# Redesigning a minibinder against a DUF493 family protein

The starting design is an 87-residue minibinder, and its target is a DUF493 family protein from Apibacter muscae, possibly just one domain of it. All structures and binding changes described here are computed from predicted interfaces, not measured.

Target sequence: MSNNEINSKDINNKNSEEFYDKLKIQLDESNTLPGKYMFKFIVPTESSKIAKIQKIFEFASPTFSMRDSKNNKYTSISVNIYAVDSTSIINYYKEVSLIEGVMML

Starting binder: DISPSDFFEEFQIGGKLYYITSNGIYVYDNDKSGFVFIPKDDKDALEILLETLEEKAGEIIKKPKNKELLSEVEALIKILKEILAKQ

A model of the two together, with the target as the first chain:
Amino acid sequence: MSNNEINSKDINNKNSEEFYDKLKIQLDESNTLPGKYMFKFIVPTESSKIAKIQKIFEFASPTFSMRDSKNNKYTSISVNIYAVDSTSIINYYKEVSLIEGVMML
Amino acid sequence: DISPSDFFEEFQIGGKLYYITSNGIYVYDNDKSGFVFIPKDDKDALEILLETLEEKAGEIIKKPKNKELLSEVEALIKILKEILAKQ
């Protein structure tokens, strides 16, 4: 039995549930919320993907900062919000994670 | 499903898994079977990833309780700098 080997399918299932649970605990234990929180994303430079991020945060009173890569293939996006709790932060990560090709940092 | 052919290290940052391989960086989507692959010679991708991580590290250091996350981010920064230095 080679149950100890990790493959991409096992990683994807395990990490989606465990990552958010661990992040929530870390945020709650930090005692930094309510307060400012900064998201950092990188997407392929496509107006549709950038617009999706803007739409996800539209009601969070966000401040966006964006920078394209030198060859304009990728866009780095910083989103600053005032987060009321860890659950709201997790929900934003989950929504952004659905954008194809997104890197979340 | 896709698996990296070989990897040296693994990082979990922002809900994504980063696998460092001899050919580049695999970034796995936590909620999908897909991935983003960054070849080690894709300087454009590596530089914006490095610059964005450096910005994140600067924000983390302002919050005294995030030492574990800072360590993960700094380790990936070091690896990216090493990859870029070989260009």
């Amino acid at each position: 039995m080679s149950n100890n080997e990790i493959n991409s399918k096992d990683i994807n299932n395990k990490n989606s549930e465990e990552f958010y649970d661990k992040l929530k605990i870390q945020l709650d234990e930090s005692n930094t919320l309510p307060g400012k929180y900064m998201f950092k994303f990188i997407v392929p430079t496509e107006s549709s993907k950038i617009a999706k991020i803007q739409k996800i945060f539209e009601f969070a009173s966000p401040t966006f900062s964006m920078r394209d890569s030198k060859n304009n293939k990728y866009t780095s996006i910083s989103v600053n919000i005032y987060a009321v709790d860890s659950t709201s932060i997790i929900n934003y990560y989950k929504e952004v994670s659905l954008i194809e090709g997104v890197m979340m940092l | 499903d896709i698996s990296p052919s070989d990897f040296f290290e693994e990082f979990q940052i922002g809900g994504k898994l980063y696998y460092i391989t001899s050919n580049g960086i695999y970034v796995y989507d936590n909620d999908k079977s897909g991935f983003v692959f960054i070849p080690k010679d894709d300087k454009d991708a590596l530089e914006i990833l490095l610059e964005t991580l450096e910005e994140k590290a600067g924000e983390i250091i302002k919050k005294p309780k995030n030492k574990e996350l800072l360590s993960e981010v700094e380790a990936l920064i070091k690896i990216l700098k090493e990859i870029l230095a070989k260009q």

The binder's first helix lies across the target's strands, with binder Ile48 and Thr52 against target Ile42 and acidic side chains reaching target lysines and Arg67. The binder's own strands meet the target's tail, Gly101 to Leu105, and its N-terminal region. Every replacement below is in the binder.

Design 1. What does p.Gln12Glu + p.Tyr18Phe + p.Lys56Asn do? Gln12 rests on target Phe19, Tyr18 hydrogen-bonds to the target's Met104 backbone, and Lys56 touches target Lys40 and bonds to the Leu105 backbone. Result: It ranks lower than the start. Glu12 has no stable contact, Phe18 lacks the hydroxyl and loses the bond, and Asn56 keeps its bond but packs less. Any of these could contribute.

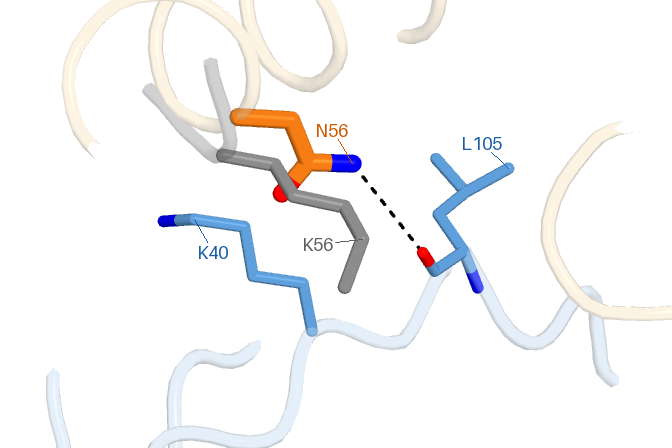
The p.Lys56Asn replacement beside target Lys40 and Leu105, with the old side chain gray, the new one orange and the target blue. These views use one predicted model apiece and draw its polar contacts as dashes; the text follows the consensus of the predictions, so the two can differ.

Design 2. How does p.Gln12Lys + p.Tyr28Leu + p.Ile48Ser fare? Gln12 meets target Phe19, Tyr28 meets target Ser8, and helical Ile48 nestles among target Ile42, Tyr74 and their neighbors. Result: Computed binding drops sharply, and the model cannot place the binder with confidence. A small, polar serine probably leaves the Ile48 site underfilled, though the other replacements may share the blame.

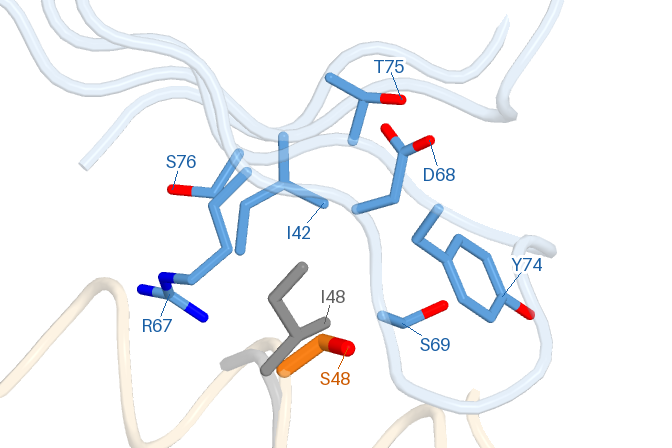
The p.Ile48Ser variant, laid onto the earlier pose, near target Ile42, Tyr74 and Ser76.

Design 3. What comes of p.Lys16Gln + p.Lys56Arg? Lys16, in the second strand, lies against target Val102 and Met104, while helical Lys56 bonds to the target's Leu105 backbone. Result: It ranks far higher and becomes the best design so far. Gln16 hydrogen-bonds to the target backbone at Val102 and Met104, and Arg56 bridges that of Met38 and Leu105. Amide and guanidinium groups suit exposed backbone, so either or both may explain the gain.

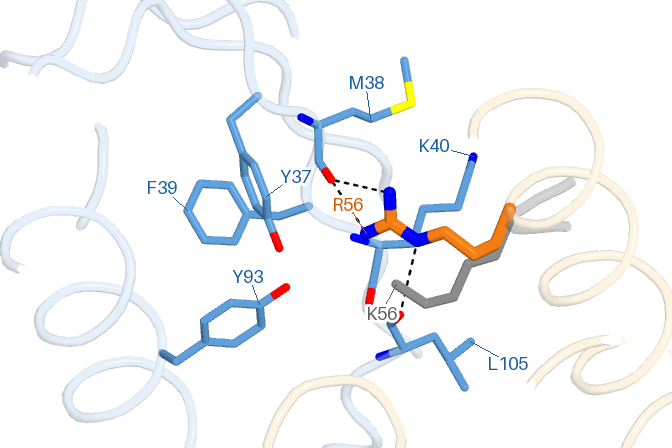
The p.Lys56Arg replacement with target Met38, Lys40 and Leu105.

Design 4. With that pair carried forward, what about p.Val27Met + p.Ala45Gly + p.Lys65Ser? The old residues touch target Met103, Tyr74 and Ser30, respectively. Result: Computed binding goes down. Each new residue only grazes the target, and glycine may also loosen the first helix.

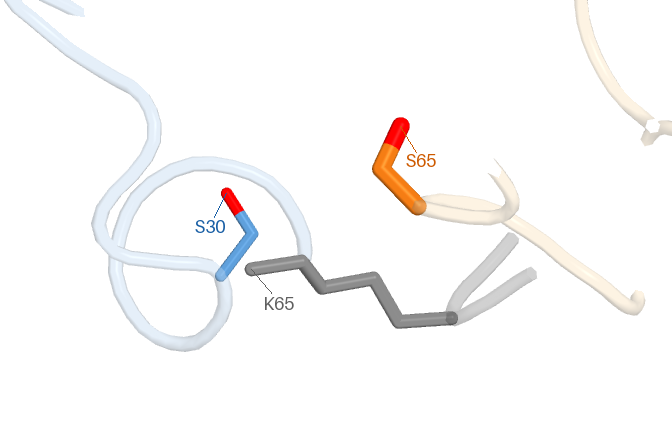
The p.Lys65Ser replacement near target Ser30, with the old binder laid onto the new pose.

Design 5. Does p.Ile2Tyr + p.Ser3Arg + p.Gly14Ile change the ranking? In the loops, Ile2 brushes target Ile6, Ser3 touches target Glu5, and Gly14 skims target Tyr93, Met104 and Leu105. Result: It ranks about level with design 3. Ile14 packs against those last residues and Phe19, and Arg3 reaches target Ile11 and Asn12. Binder Tyr18 loses its backbone bond, however, perhaps cancelling the gains.

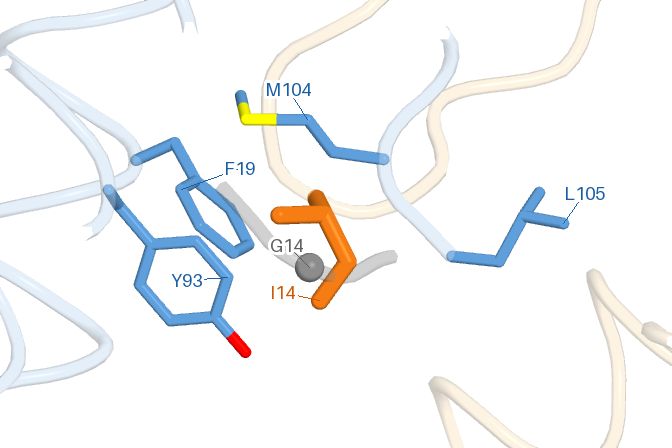
The p.Gly14Ile replacement among target Phe19, Tyr93, Met104 and Leu105.

Design 6. What happens with p.Gly14Asn + p.Asp29Ser + p.Asn30Pro? Gly14 makes only glancing contact, as does Asp29 near target Asn12 and Ser97, while Asn30 rests on target Ser16. Result: The model finds it more likely to bind, making it the best design so far. Asn14 packs on target Tyr93 and hydrogen-bonds to Gln26 and the Leu105 backbone. Pro30 meets target Ser16, Phe19 and Tyr20, while Ser29 stays marginal. The new bonds and proline's fit against aromatic rings are both plausible causes.

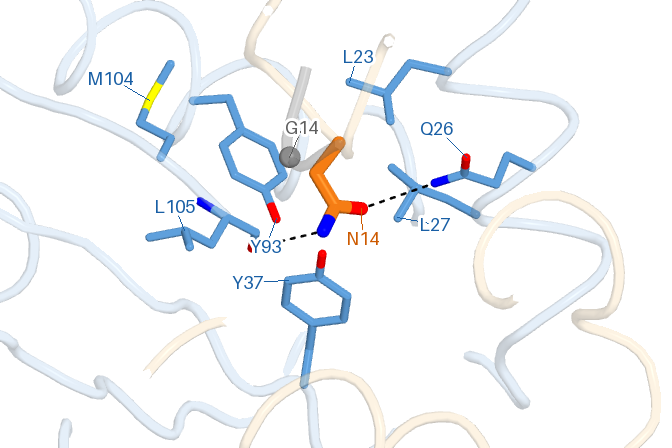
The p.Gly14Asn replacement with target Gln26, Tyr93 and Leu105.

Design 7. Building on design 6, where does p.Ser3Asp + p.Phe8Val + p.Ile48Trp land? Ser3 and Phe8 have no lasting target contact, whereas Ile48 sits against target Ile42, Ser69 and Tyr74 to Ser76. Result: It ranks far lower. Trp48 also reaches target Arg67 and Asp68, but the pose shifts and binder Gln12 and Leu17 leave target Phe19. Tryptophan may be too bulky here, or Val8 may disturb the binder's fold.

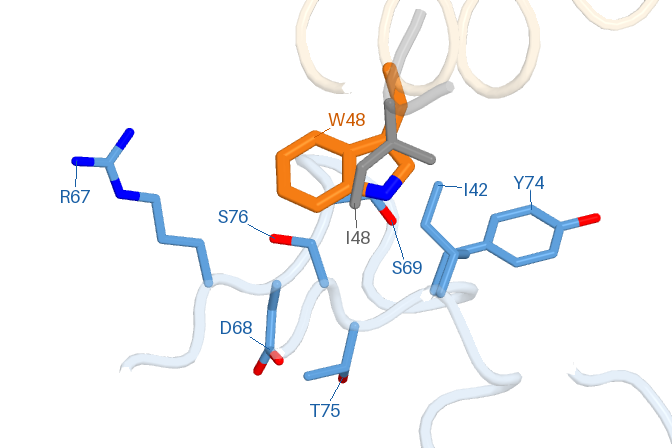
The p.Ile48Trp replacement against target Ile42, Arg67 and Tyr74.

Design 8. What is the effect of p.Pro30Ala + p.Asp42Asn? Pro30 touches target Ser16, Phe19 and Tyr20, and Asp42, in a loop, hydrogen-bonds to target Tyr74. Result: Predicted binding falls. Asn42 keeps the bond, but Ala30 misses Phe19. Losing proline's ring may matter, as may losing a negative charge near the target's lysine-rich loop.

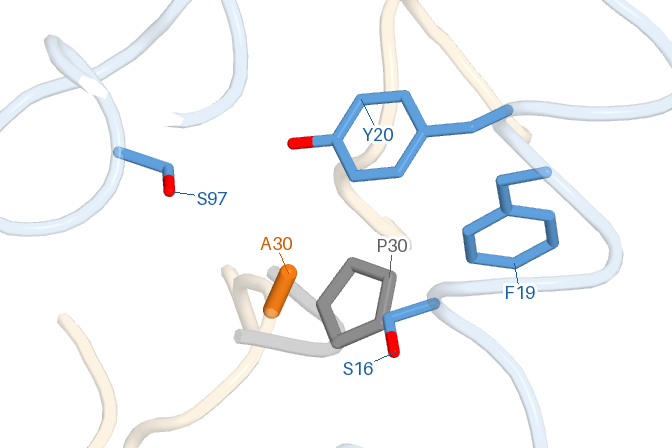
The p.Pro30Ala replacement beside target Ser16, Phe19 and Tyr20.

Design 9. How does the model rate p.Val27Met + p.Leu53Ala? Val27, in the third strand, contacts target Met103, and helical Leu53 contacts target Leu105. Result: The ranking hardly moves. Both new residues keep those partners, suggesting some freedom in nonpolar size. It also hints that Met27 alone does not explain design 4.

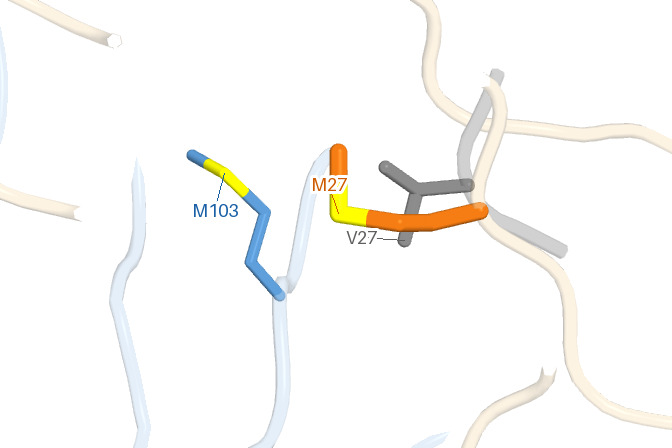
The p.Val27Met replacement next to target Met103.

Design 10. What follows from p.Asp44Glu + p.Lys86Gln? Asp44, early in the first helix, hydrogen-bonds to target Ser69 and the Lys70 and Asn71 backbone. Lys86 has no steady partner on the target. Result: Computed binding holds about steady. The longer Glu44 bonds further along the target loop, out to Lys73, but gives up Lys70. Either acid seems to serve.

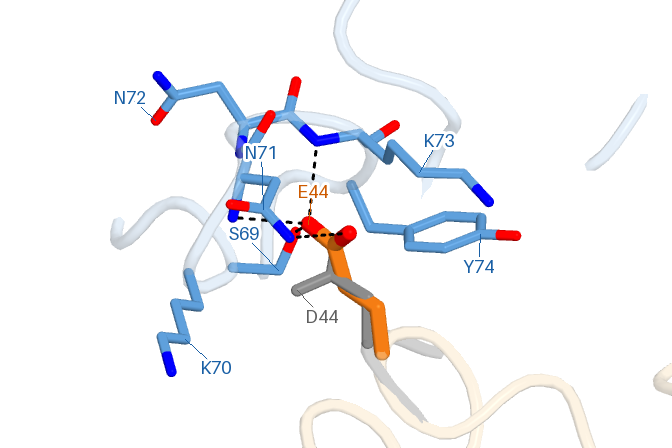
The p.Asp44Glu replacement along target residues Ser69 to Tyr74.

Design 11. And p.Lys32Arg + p.Asp44Glu? Lys32, in a loop, forms a salt bridge with target Glu100 and bonds to the Ile99 backbone, while Asp44 holds the target's Ser69 loop. Result: It ranks about the same as design 6. Glu44 repeats its new pattern, and Arg32 merely leans on Glu100, so the salt bridge appears dispensable here.

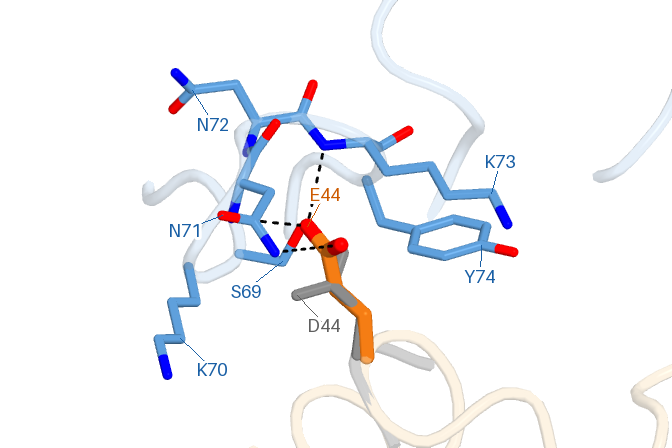
The p.Asp44Glu replacement with target Ser69, Asn71 and Lys73.

Design 12. What about p.Asp44Glu + p.Ile61Lys? Asp44 engages that same target loop, and helical Ile61 makes no regular target contact. Result: Predicted binding is essentially unchanged. Lys61 also stays off the target, and Glu44 again looks like an even trade.

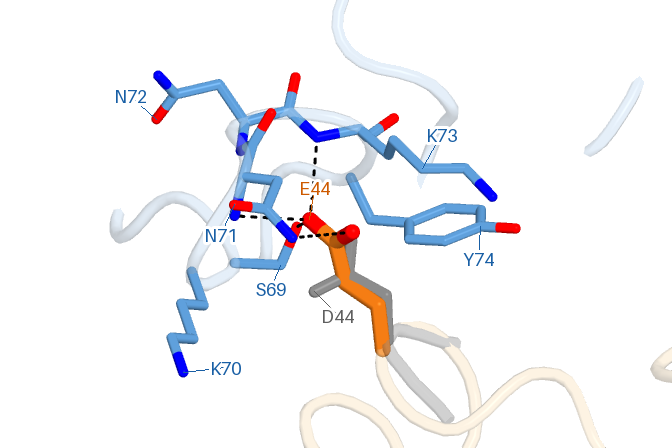
The p.Asp44Glu replacement facing target Asn71, Asn72 and Lys73.

Design 13. What does p.Gly15Gln + p.Leu53Lys + p.Glu55Asp bring? Gly15, in a loop, skims target Phe19, Leu23, Tyr93 and Met104. Leu53 touches target Leu105, and Glu55 forms salt bridges with target Lys40 and Arg67. Result: By the model, it is far less likely to bind. Gln15 meets target Phe19 and Lys22, but binder residues 12 to 14 lose contacts, suggesting a displaced turn. Lys53 hardly reaches Leu105, and the shorter Asp55 misses Lys40.

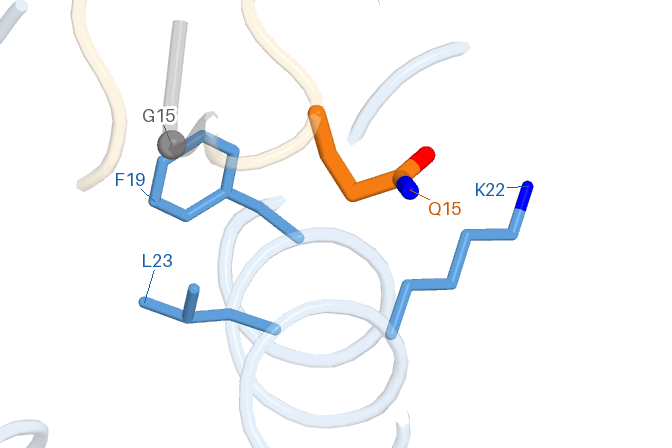
The p.Gly15Gln replacement near target Phe19, Lys22 and Leu23, with the old binder laid onto the new pose.

Design 14. How does p.Gly15Arg + p.Glu51Lys + p.Arg56Lys compare? Gly15 lies near target Phe19, Glu51 pairs with target Arg67, and Arg56 bonds to the target's Met38 and Leu105 backbone. Result: Computed binding goes down steeply. Arg15 packs widely, but brings charge into a largely nonpolar patch. Lys51 sets a positive charge against Arg67, and Lys56 loses the Met38 bond. Each is a plausible cost.

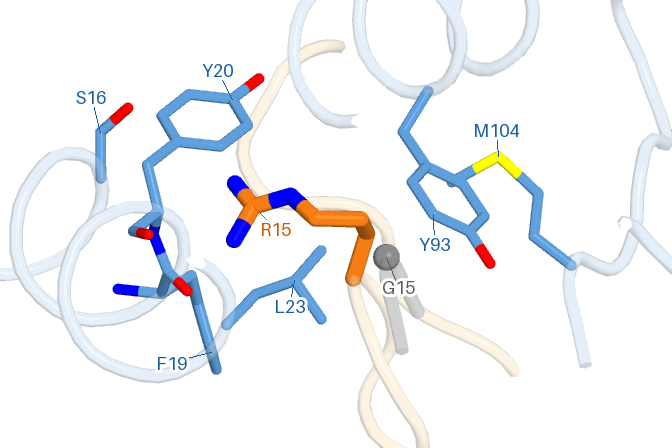
The p.Gly15Arg replacement among target Phe19, Tyr20, Leu23, Tyr93 and Met104.

Design 15. Where does p.Phe8Leu + p.Gln12Leu + p.Asp44Lys rank? Phe8 has no stable target contact, Gln12 touches target Lys22 and bonds to the Phe19 backbone, and Asp44 bonds to the target's Ser69 loop. Result: It ranks far lower, with a shifted pose. Leu12 loses hold of the target, and Lys44 makes none of the old hydrogen bonds. Repulsion from target Lys70 and Lys73 may add to the damage.

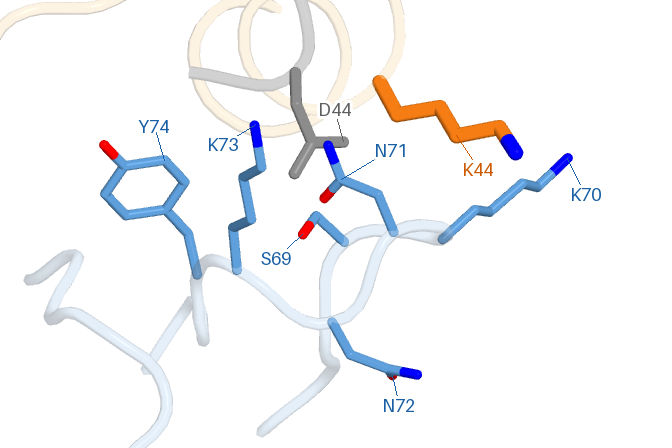
The p.Asp44Lys replacement beside target Lys70, Asn71 and Lys73.

Design 16. What comes of p.Tyr19Trp + p.Pro30Leu + p.Leu69Ala? Tyr19 rests on target Ile11, Pro30 on target Ser16, Phe19 and Tyr20, and Leu69, in the second helix, on target Gln26. Result: The model rates it less likely to bind. Trp19 and Ala69 lose their partners, and Leu30 trades target Tyr20 for Asn15. Like alanine, leucine may fit this patch less well than proline.

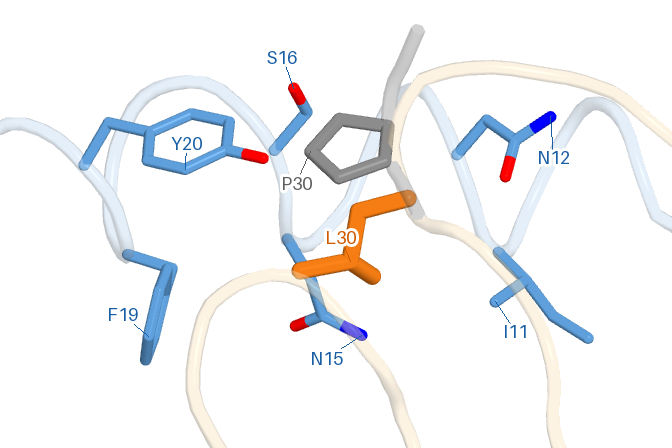
The p.Pro30Leu replacement with target Asn15, Ser16, Phe19 and Tyr20.

Design 17. What does p.Lys32Val + p.Asp42Glu + p.Asn66Val do? Among these loop residues, Lys32 pairs with target Glu100, Asp42 bonds to target Tyr74, and Asn66 touches target Ser30. Result: Computed binding declines. Val32 moves to target Leu98, Glu42 swaps its bond for a salt bridge with target Lys73, and Val66 only grazes Ser30. Binder Tyr18 also loses its backbone bond, so the contacts single out no cause.

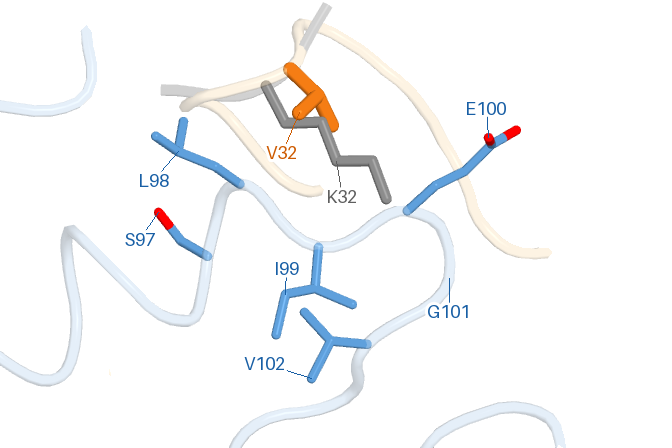
The p.Lys32Val replacement near target Leu98, Ile99 and Glu100.

The best overall is design 6, which carries p.Gly14Asn + p.Lys16Gln + p.Asp29Ser + p.Asn30Pro + p.Lys56Arg. It ranks far higher than the start, and its interface is predicted with confidence.

Final binder: DISPSDFFEEFQINGQLYYITSNGIYVYSPDKSGFVFIPKDDKDALEILLETLEERAGEIIKKPKNKELLSEVEALIKILKEILAKQ

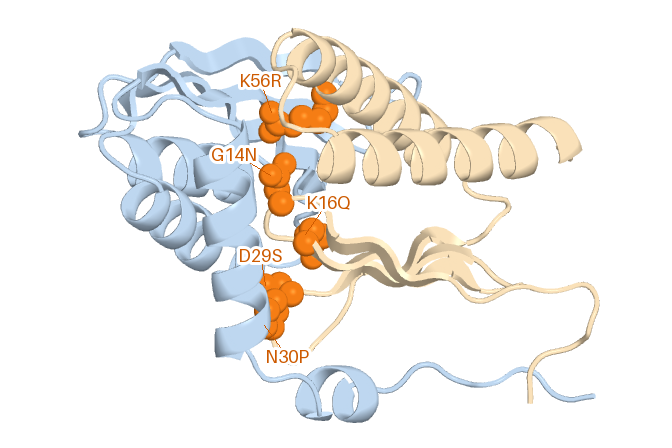
The final complex, with the target pale blue, the binder pale orange and side chains that differ from the start as orange spheres.

What does this target want? The predictions favor hydrogen-bonding side chains along its exposed backbone at Met38, Met104 and Leu105, supplied by binder Asn14, Gln16, Tyr18 and Arg56. They favor a medium-sized hydrophobic residue, binder Ile48, against target Ile42 and Tyr74, with binder Leu49 and Thr52 alongside. Binder positions 27 and 53 suit nonpolar residues of varied size. Acids fit the target's basic face: Asp or Glu at binder 44, and Glu at 51 and 55. Near target Phe19, the preferred binder residues are Gln12, Gly15 and Pro30.

Because the replacements come in groups, these preferences remain inferences. The predictions argue against tiny or very bulky residues at binder 48, positive charges at 44 or 51, long side chains at 15, and giving up Gln12 or Pro30.